# Changing a nanobody against a plasmid stabilization system protein

The target is a plasmid stabilization system protein from Alphaproteobacteria.

Target sequence: MAFRLTPQAEMDIEEIASFIAVDSPSAAAGWYEKMLRRCRRLGEMPGLGVSRPEVRGGLRSLAAGNSLILYRQAADGAAEIVRVVHGARKWQDLLDG

Starting nanobody (VHH), numbered sequentially along the chain: QLQLVESGGGLVQAGGSLRLSCTASGFTATMGWFRQGPGKEREFVASISRTGGTTYYADSVKGRFTISRDNAKNTLYLQMNSLKSEDTAVYYCAALYFRSGPDEPRPSDVIYWGKGTRVTVSS

This is the structural model for those sequences.
């Protein structure tokens, strides 16, 4: 089936894409397309990422280049993208707070 | 470099409608419209996220203007209805840095500006 983005995940993607676009619209396009492709893969294969029970029950993560996708499998079977984090250090801070 | 090209400006009578278009030469995230009236600073009109899920409108245009986009055509639109003389301005297409929160976008949030298209509303 498909995936869906939470409002916060949608805003995360928008912010990261616009940040990349400051220097390179073509790099932003590449990042955005790869991100959507990874989200579609999670809809097809929800077990692809790593379980993160130390953060929240049911939460999983998938690395995507310099980004981390935080998601869970919803009751209807869809992959629900909860957050998208750019930069490895940033996602560690989100997990602690 | 990104180029933004506006079209659709012109002369229209008060109460009338116009539709502005803006074609981007490449990928954009959040886009918007700003305008500059005679003797005024450039002010925000409306913005829309790439997915269309988040829109903002300046209070002066709410209910009269509708922003939309077609990502397959790299095109941003502004449908302007019930036009008033106060809407007379040069309208600028903009590619913006997205910031979450309640504040409307400002000119300092703009990454790329178009050259502008003039709208004149006569009585």
């Amino acid at each position: 089936m498909a995936f869906r983005l939470t409002p916060q995940a949608e805003m995360d993607i928008e912010e990261i894409a616009s940040f990349i676009a400051v220097d390179s619209p073509s790099a932003a396009a590449g990042w955005y397309e790869k991100m959507l492709r990874r989200c579609r893969r999670l809809g097809e294969m929800p077990g692809l990422g790593v379980s993160r029970p130390e953060v929240r029950g049911g939460l999983r993560s998938l690395a995507a280049g310099n980004s981390l996708i935080l998601y869970r499998q919803a009751a209807d079977g869809a992959a629900e993208i909860v957050r998208v984090v750019h930069g490895a250090r940033k996602w560690q801070d989100l997990l602690d707070g | 470099q990104l180029q933004l090209v506006e079209s659709g400006g012109g002369l229209v009578q008060a109460g009338g409608s116009l539709r502005l278009s803006c074609t981007a030469s490449g990928f954009t995230a959040t886009m918007g419209w700003f305008r500059q009236g005679p003797g005024k600073e450039r002010e925000f009109v409306a913005s829309i996220s790439r997915t269309g899920g988040t829109t903002y409108y300046a209070d002066s245009v709410k209910g009269r203007f509708t922003i939309s986009r077609d990502n397959a055509k790299n095109t941003l639109y502004l449908q302007m209805n019930s036009l008033k003389s106060e809407d007379t301005a040069v309208y600028y297409c903009a590619a913006l840095y997205f910031r979450s929160g309640p504040d409307e976008p400002r000119p300092s949030d703009v990454i790329y500006w178009g050259k502008g298209t003039r709208v004149t509303v006569s009585s």

All structures and outcomes here are computed predictions, and none has been tested experimentally.

## The nanobody's aromatic contacts and the area around target E14

The starting design is the first baseline. Its F98 lies against target M11, E14 and E15 and makes a backbone hydrogen bond to S18, while its Y112 rests on target P25. In the model, do F98H and Y112M together tighten or loosen the complex?

Result: They loosen the modelled complex greatly, and the baseline stays. The variant has no reliable placement on the target. A smaller, more polar histidine may cover the target helix less well than phenylalanine, but either change could be responsible.

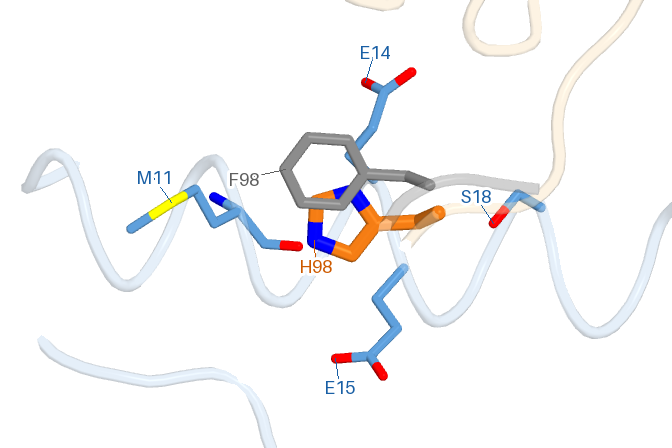
F98H is overlaid on the baseline pose near target M11, E14, E15 and S18, with the old side chain gray, the new one orange and target residues blue. Here and below, any dashes link polar atoms that lie close in one sampled model; the discussion ignores those that don't recur across predictions.

The next variant combines T30R, T51L and F98Y. Nanobody T30 hydrogen bonds to target E14, nanobody T51 touches and hydrogen bonds to target E10, and nanobody F98 spans target M11 to S18. Should this variant be considered a downgrade?

Result: No, it is predicted to be essentially a lateral move, and it is not adopted. The new R30 forms a salt bridge with target E14, and L51 still meets target E10. However, Y98 only grazes target E15 and S18, and nanobody A29 loses target S18. The added charge pair may offset the lost packing.

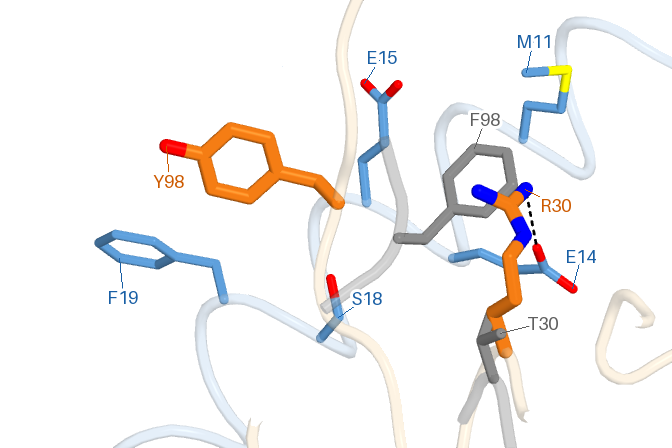
F98Y and T30R are shown with target M11, E14, E15, S18 and F19.

Nanobody F27 sits on a nonpolar patch made of target A17, A28, A29 and Y32. Does F27V, paired with F98H at the contact with target M11, E14 and E15, weaken binding?

Result: Yes, predicted binding is far weaker, with no dependable pose, and both changes are dropped. Alanines leave room for a large partner, and valine is probably too short to fill it. Still, F98H appears in both failures so far and could account for this one.

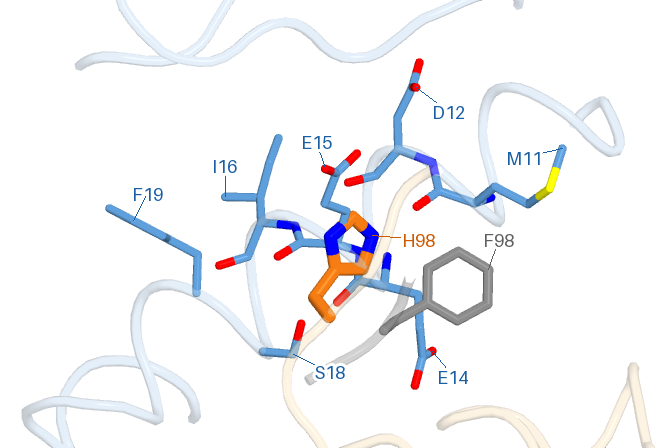
F98H is superimposed on the baseline pose beside target residues including M11, E14, E15 and S18.

## The target helix from S18 to V22

Nanobody L96 just brushes target S18, and nanobody I111 leans on target V22. Are L96V and I111Y likely to strengthen binding?

Result: Yes, the prediction is stronger binding, and this variant becomes the baseline. V96 remains marginal, while Y111 covers target A21 as well as V22. Nanobody Y112 gives up target P25, so that contact appears dispensable. The broader tyrosine ring is a plausible source of the gain, although the changes are not tested separately.

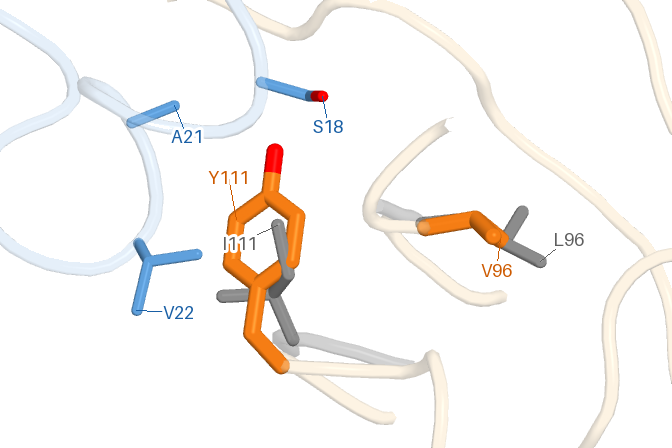
I111Y and L96V are shown with target S18, A21 and V22.

Now consider F27H, Y97F and R99M. In the nanobody, F27 covers the target's alanine patch, Y97 lies on target S18 and F19 and hydrogen bonds to E15, and R99 has no lasting target contact. Does this variant bind less or more avidly than the baseline?

Result: Far less avidly in the prediction, so it is set aside. No convincing pose emerges. A polar histidine on the nonpolar patch and the loss of the tyrosine hydroxyl are both possible causes.

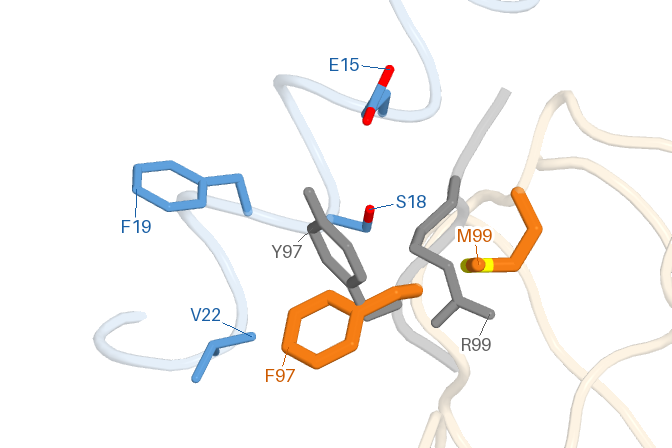
Y97F and R99M are overlaid on the baseline pose near target E15, S18, F19 and V22.

## The loop facing target E10 and Y32

Nanobody R50 lies against target Y32 and makes a backbone hydrogen bond to E14. Its neighbor T51 hydrogen bonds to target E10, while nanobody V96 skims target S18. Do R50N, T51H and V96H tighten or loosen the modelled complex?

Result: They loosen it severely in the model, leaving the pose uncertain, and none is kept. Asparagine may be too short to replace arginine against target Y32, but the two histidines could also contribute.

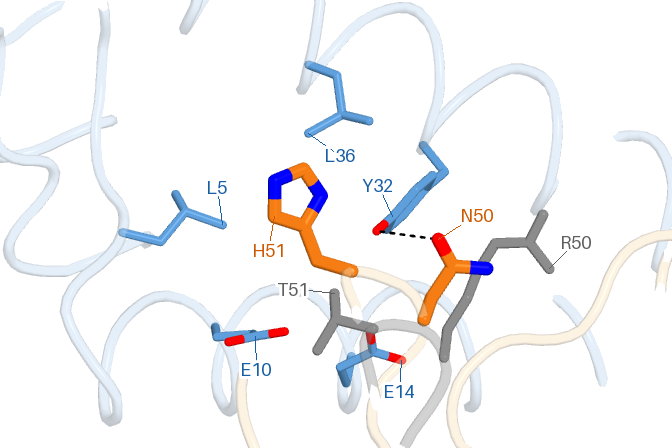
R50N and T51H are shown with target L5, E10, E14, Y32 and L36.

R50W alone replaces the arginine that meets target E14 and Y32. Is this variant a downgrade from the baseline?

Result: Yes, a large predicted downgrade, and R50 stays. The model cannot place this variant with confidence. Arginine's flexible chain and flat, charged tip can lie along an aromatic ring, and its charge suits an acidic neighborhood. Rigid, neutral tryptophan probably cannot fill the same role.

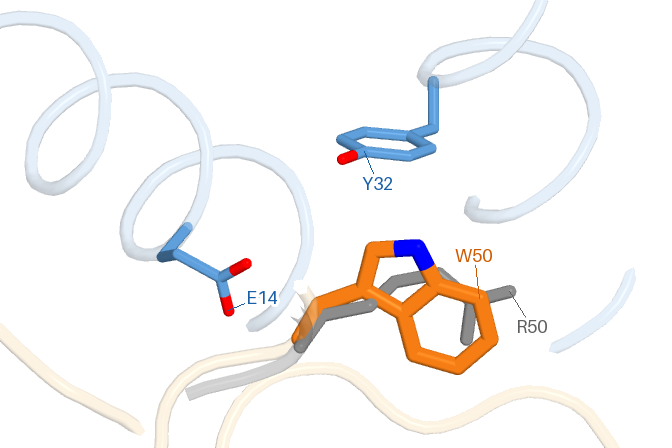
R50W is shown with target E14 and Y32.

Nanobody T51 touches and hydrogen bonds to target E10, while nanobody Y111 covers target A21 and V22. Does combining T51D with Y111M weaken binding?

Result: Yes, computed binding falls sharply, no trustworthy pose remains, and the baseline holds. Aspartate may be repelled by target E10, which would fit the earlier tolerance of uncharged leucine at nanobody position 51. Losing the ring at position 111 may add to the cost.

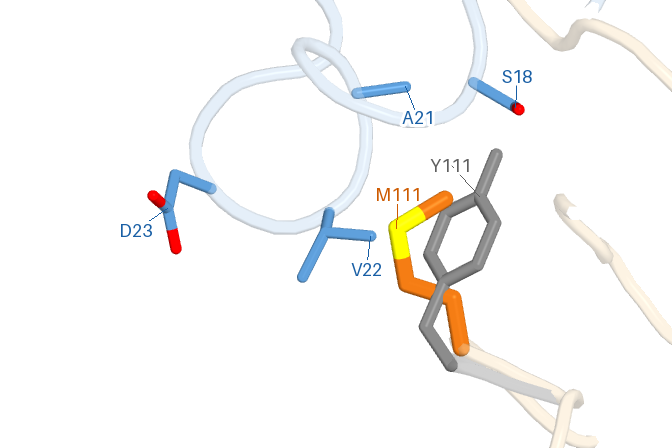
Y111M is laid onto the baseline pose near target S18, A21, V22 and D23.

## Around target E15 and F19

Nanobody Y97 and S100 both hydrogen bond to target E15, and Y97 also rests on target S18 and F19. Are Y97F and S100Y likely to strengthen binding?

Result: No, they are expected to weaken it and are not retained. F97 keeps the packing, and Y100 reaches target M11 and hydrogen bonds to the side chain and backbone of D12. Neither position now bonds to target E15, a loss the new contacts may not repay.

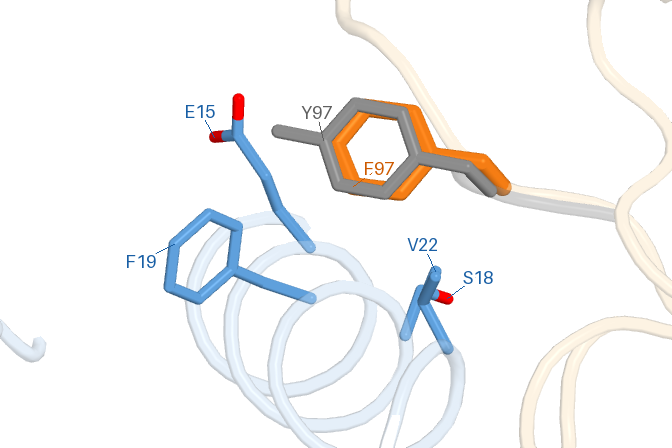
Y97F is shown with target E15, S18, F19 and V22.

Another variant carries T30Y, Y97R and P102Q. In the nanobody, T30 touches target E14 and hydrogen bonds to it through both backbone and side chain, Y97 meets target E15, S18 and F19, and P102 makes no consistent contact. Does the variant bind less or more avidly?

Result: More avidly, by prediction, and all three changes enter the baseline. Y30 keeps the backbone bond and packing at target E14, R97 lies on target S18 and F19, and Q102 still has no regular partner. The side-chain hydrogen bonds at positions 30 and 97 are gone, so the contacts do not explain the gain. Arginine's general attraction to this acidic helix is one possibility.

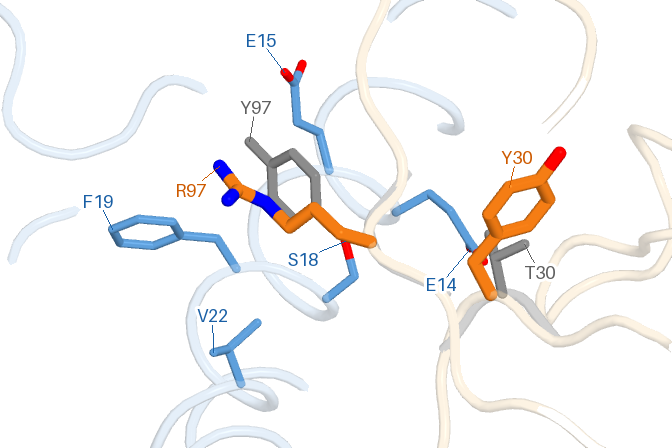
Y97R and T30Y are shown with target E14, E15, S18, F19 and V22.

In the nanobody, F98 packs against target M11, E14 and E15, S100 bonds to target E15, and Y111 covers target A21 and V22. Do F98I, S100R and Y111H tighten or loosen the complex?

Result: They loosen the predicted complex, so the baseline is unchanged. R100 forms salt bridges with target D12 and E15 but also approaches the positively charged target R83 and R89. H111 keeps its partners, and nanobody L2, R97 and Y112 gain contacts. Meanwhile I98 loses target E15, and nanobody Y30 stops packing against target E14. Repulsion and thinner central packing may outweigh the additions.

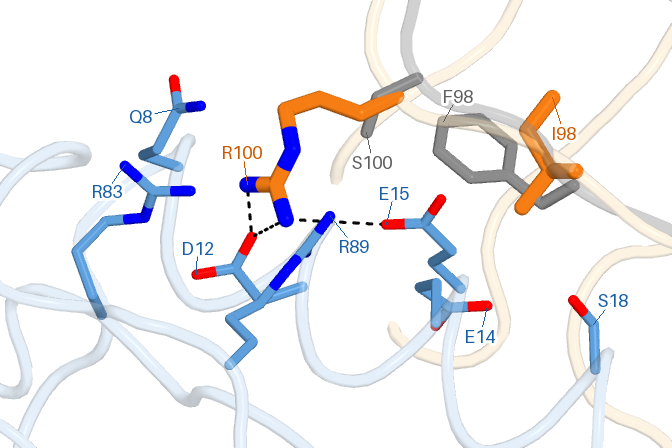
F98I and S100R are shown with target residues including D12, E14, E15, R83 and R89.

## Around target A17 and E14

The methyl side chain of nanobody A29 sits against target A17 and S18. Should A29K be considered a downgrade?

Result: Yes, a severe one in the model, with no well-defined pose, and alanine stays. The nanobody probably comes too close to the helix here to accommodate a long, charged side chain.

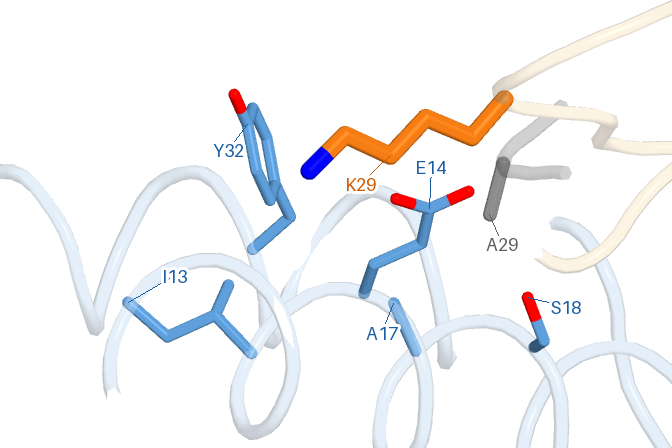
Nanobody A29K is shown with target I13, E14, A17, S18 and Y32.

Nanobody A29Y alters the same contact with target A17 and S18, and Y111D replaces the ring over target A21 and V22. Does the pair weaken binding?

Result: Yes, predicted binding is much weaker, the placement is unreliable, and the pair is discarded. Tyrosine may crowd the helix, while aspartate would put a charge on a nonpolar surface. Either could be enough.

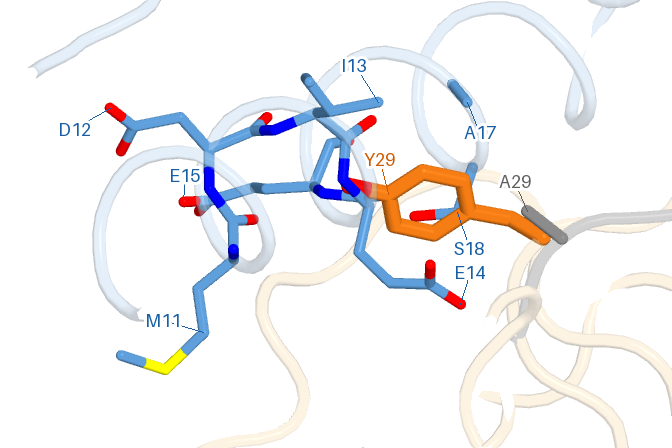
Nanobody A29Y is superimposed on the baseline pose near target residues including E14, A17 and S18.

Nanobody A29 faces target A17 and S18, and nanobody R50 engages target E14 and Y32. Are A29R and R50Y likely to strengthen binding?

Result: No, they are predicted to weaken it greatly, and neither is carried forward. The model finds no credible pose. The single changes A29K and R50W suggest two liabilities: crowding at position 29 and loss of the arginine at 50.

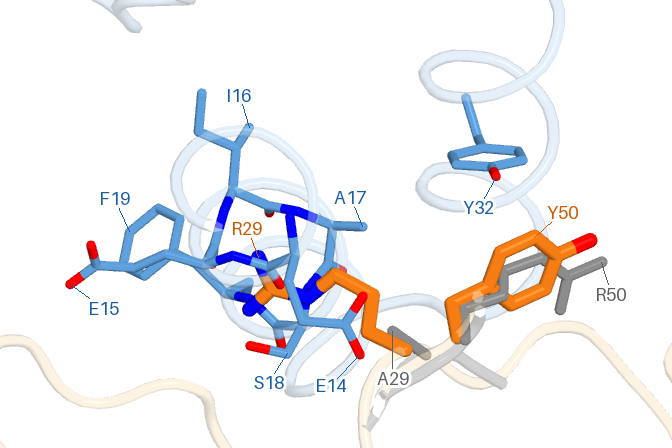
Nanobody A29R and R50Y are overlaid on the baseline pose near target E14, A17, S18 and Y32.

F27S alone removes the nanobody ring that covers target A17, A28, A29 and Y32. Does this variant bind less or more avidly than the baseline?

Result: Much less avidly, as computed, so F27 stays. S27 makes only glancing contact with target P25 and A29. Nanobody Y30 also loses its packing against target E14, and nanobody T51 its bond to target E10. The ring therefore seems both to fill the patch and to steady other parts of the interface.

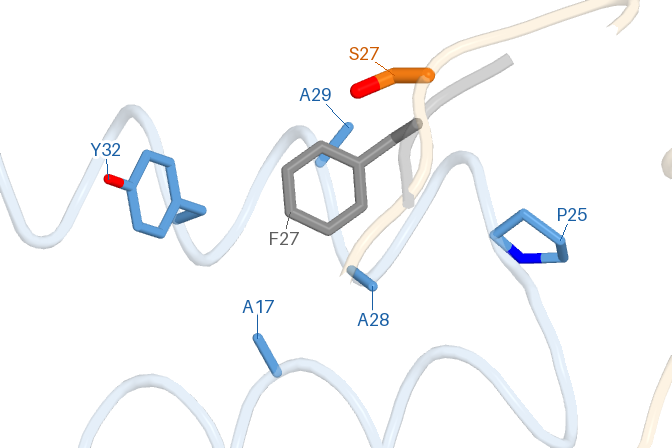
F27S is shown with target A17, P25, A28, A29 and Y32.

Nanobody S49 rests against target E14. In the model, does S49I tighten or loosen the complex?

Result: It tightens the modelled complex and joins the baseline. I49 still meets target E14, while nanobody T51 switches its hydrogen bond from target E10 to Y32. Isoleucine may fit more snugly against the nonpolar stem of the glutamate and shift the neighboring loop.

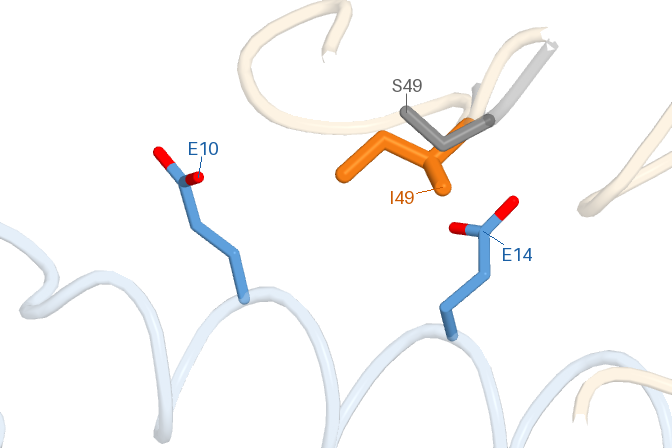
S49I is shown with target E10 and E14.

## The whole interface

The best design carries T30Y, S49I, L96V, Y97R, P102Q and I111Y. It is predicted to bind far better than the starting nanobody, and its interface is modelled with confidence.

Final sequence: QLQLVESGGGLVQAGGSLRLSCTASGFTAYMGWFRQGPGKEREFVASIIRTGGTTYYADSVKGRFTISRDNAKNTLYLQMNSLKSEDTAVYYCAAVRFRSGQDEPRPSDVYYWGKGTRVTVSS

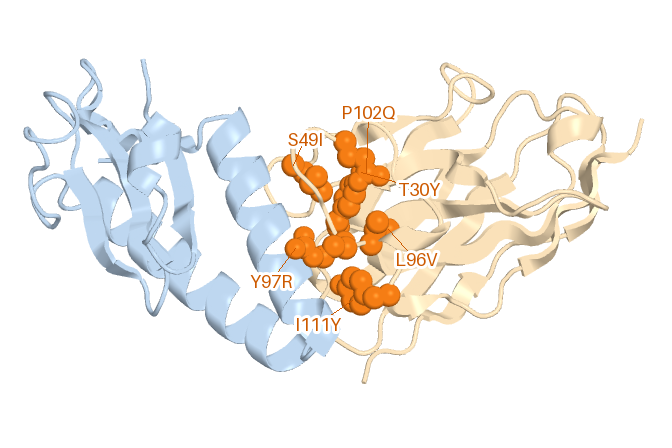
The final complex is shown with the target pale blue, the nanobody pale orange and the side chains that differ from the start as orange spheres.

The predictions favor a binder that fits closely along the target helix from M11 to V22 and reaches across to Y32. Single changes give the clearest support to four nanobody positions: a large nonpolar ring at 27 on the alanine patch, a small residue at 29 against the helix, isoleucine over serine at 49 beside target E14, and arginine at 50 against target Y32.

With less certainty, because the changes come in groups, the predictions also favor nanobody F98 across target M11, E14 and E15, and nanobody Y111 over target A21 and V22. The same holds for nanobody Y30 on target E14, nanobody R97 on target F19, and small hydrogen-bonding residues at positions 51 and 100.

They disfavor shrinking position 27, enlarging 29 or putting an aromatic residue at 50. More tentatively, they argue against histidine at 98, aspartate at 51 or 111, and a positive charge that reaches toward target R83 and R89.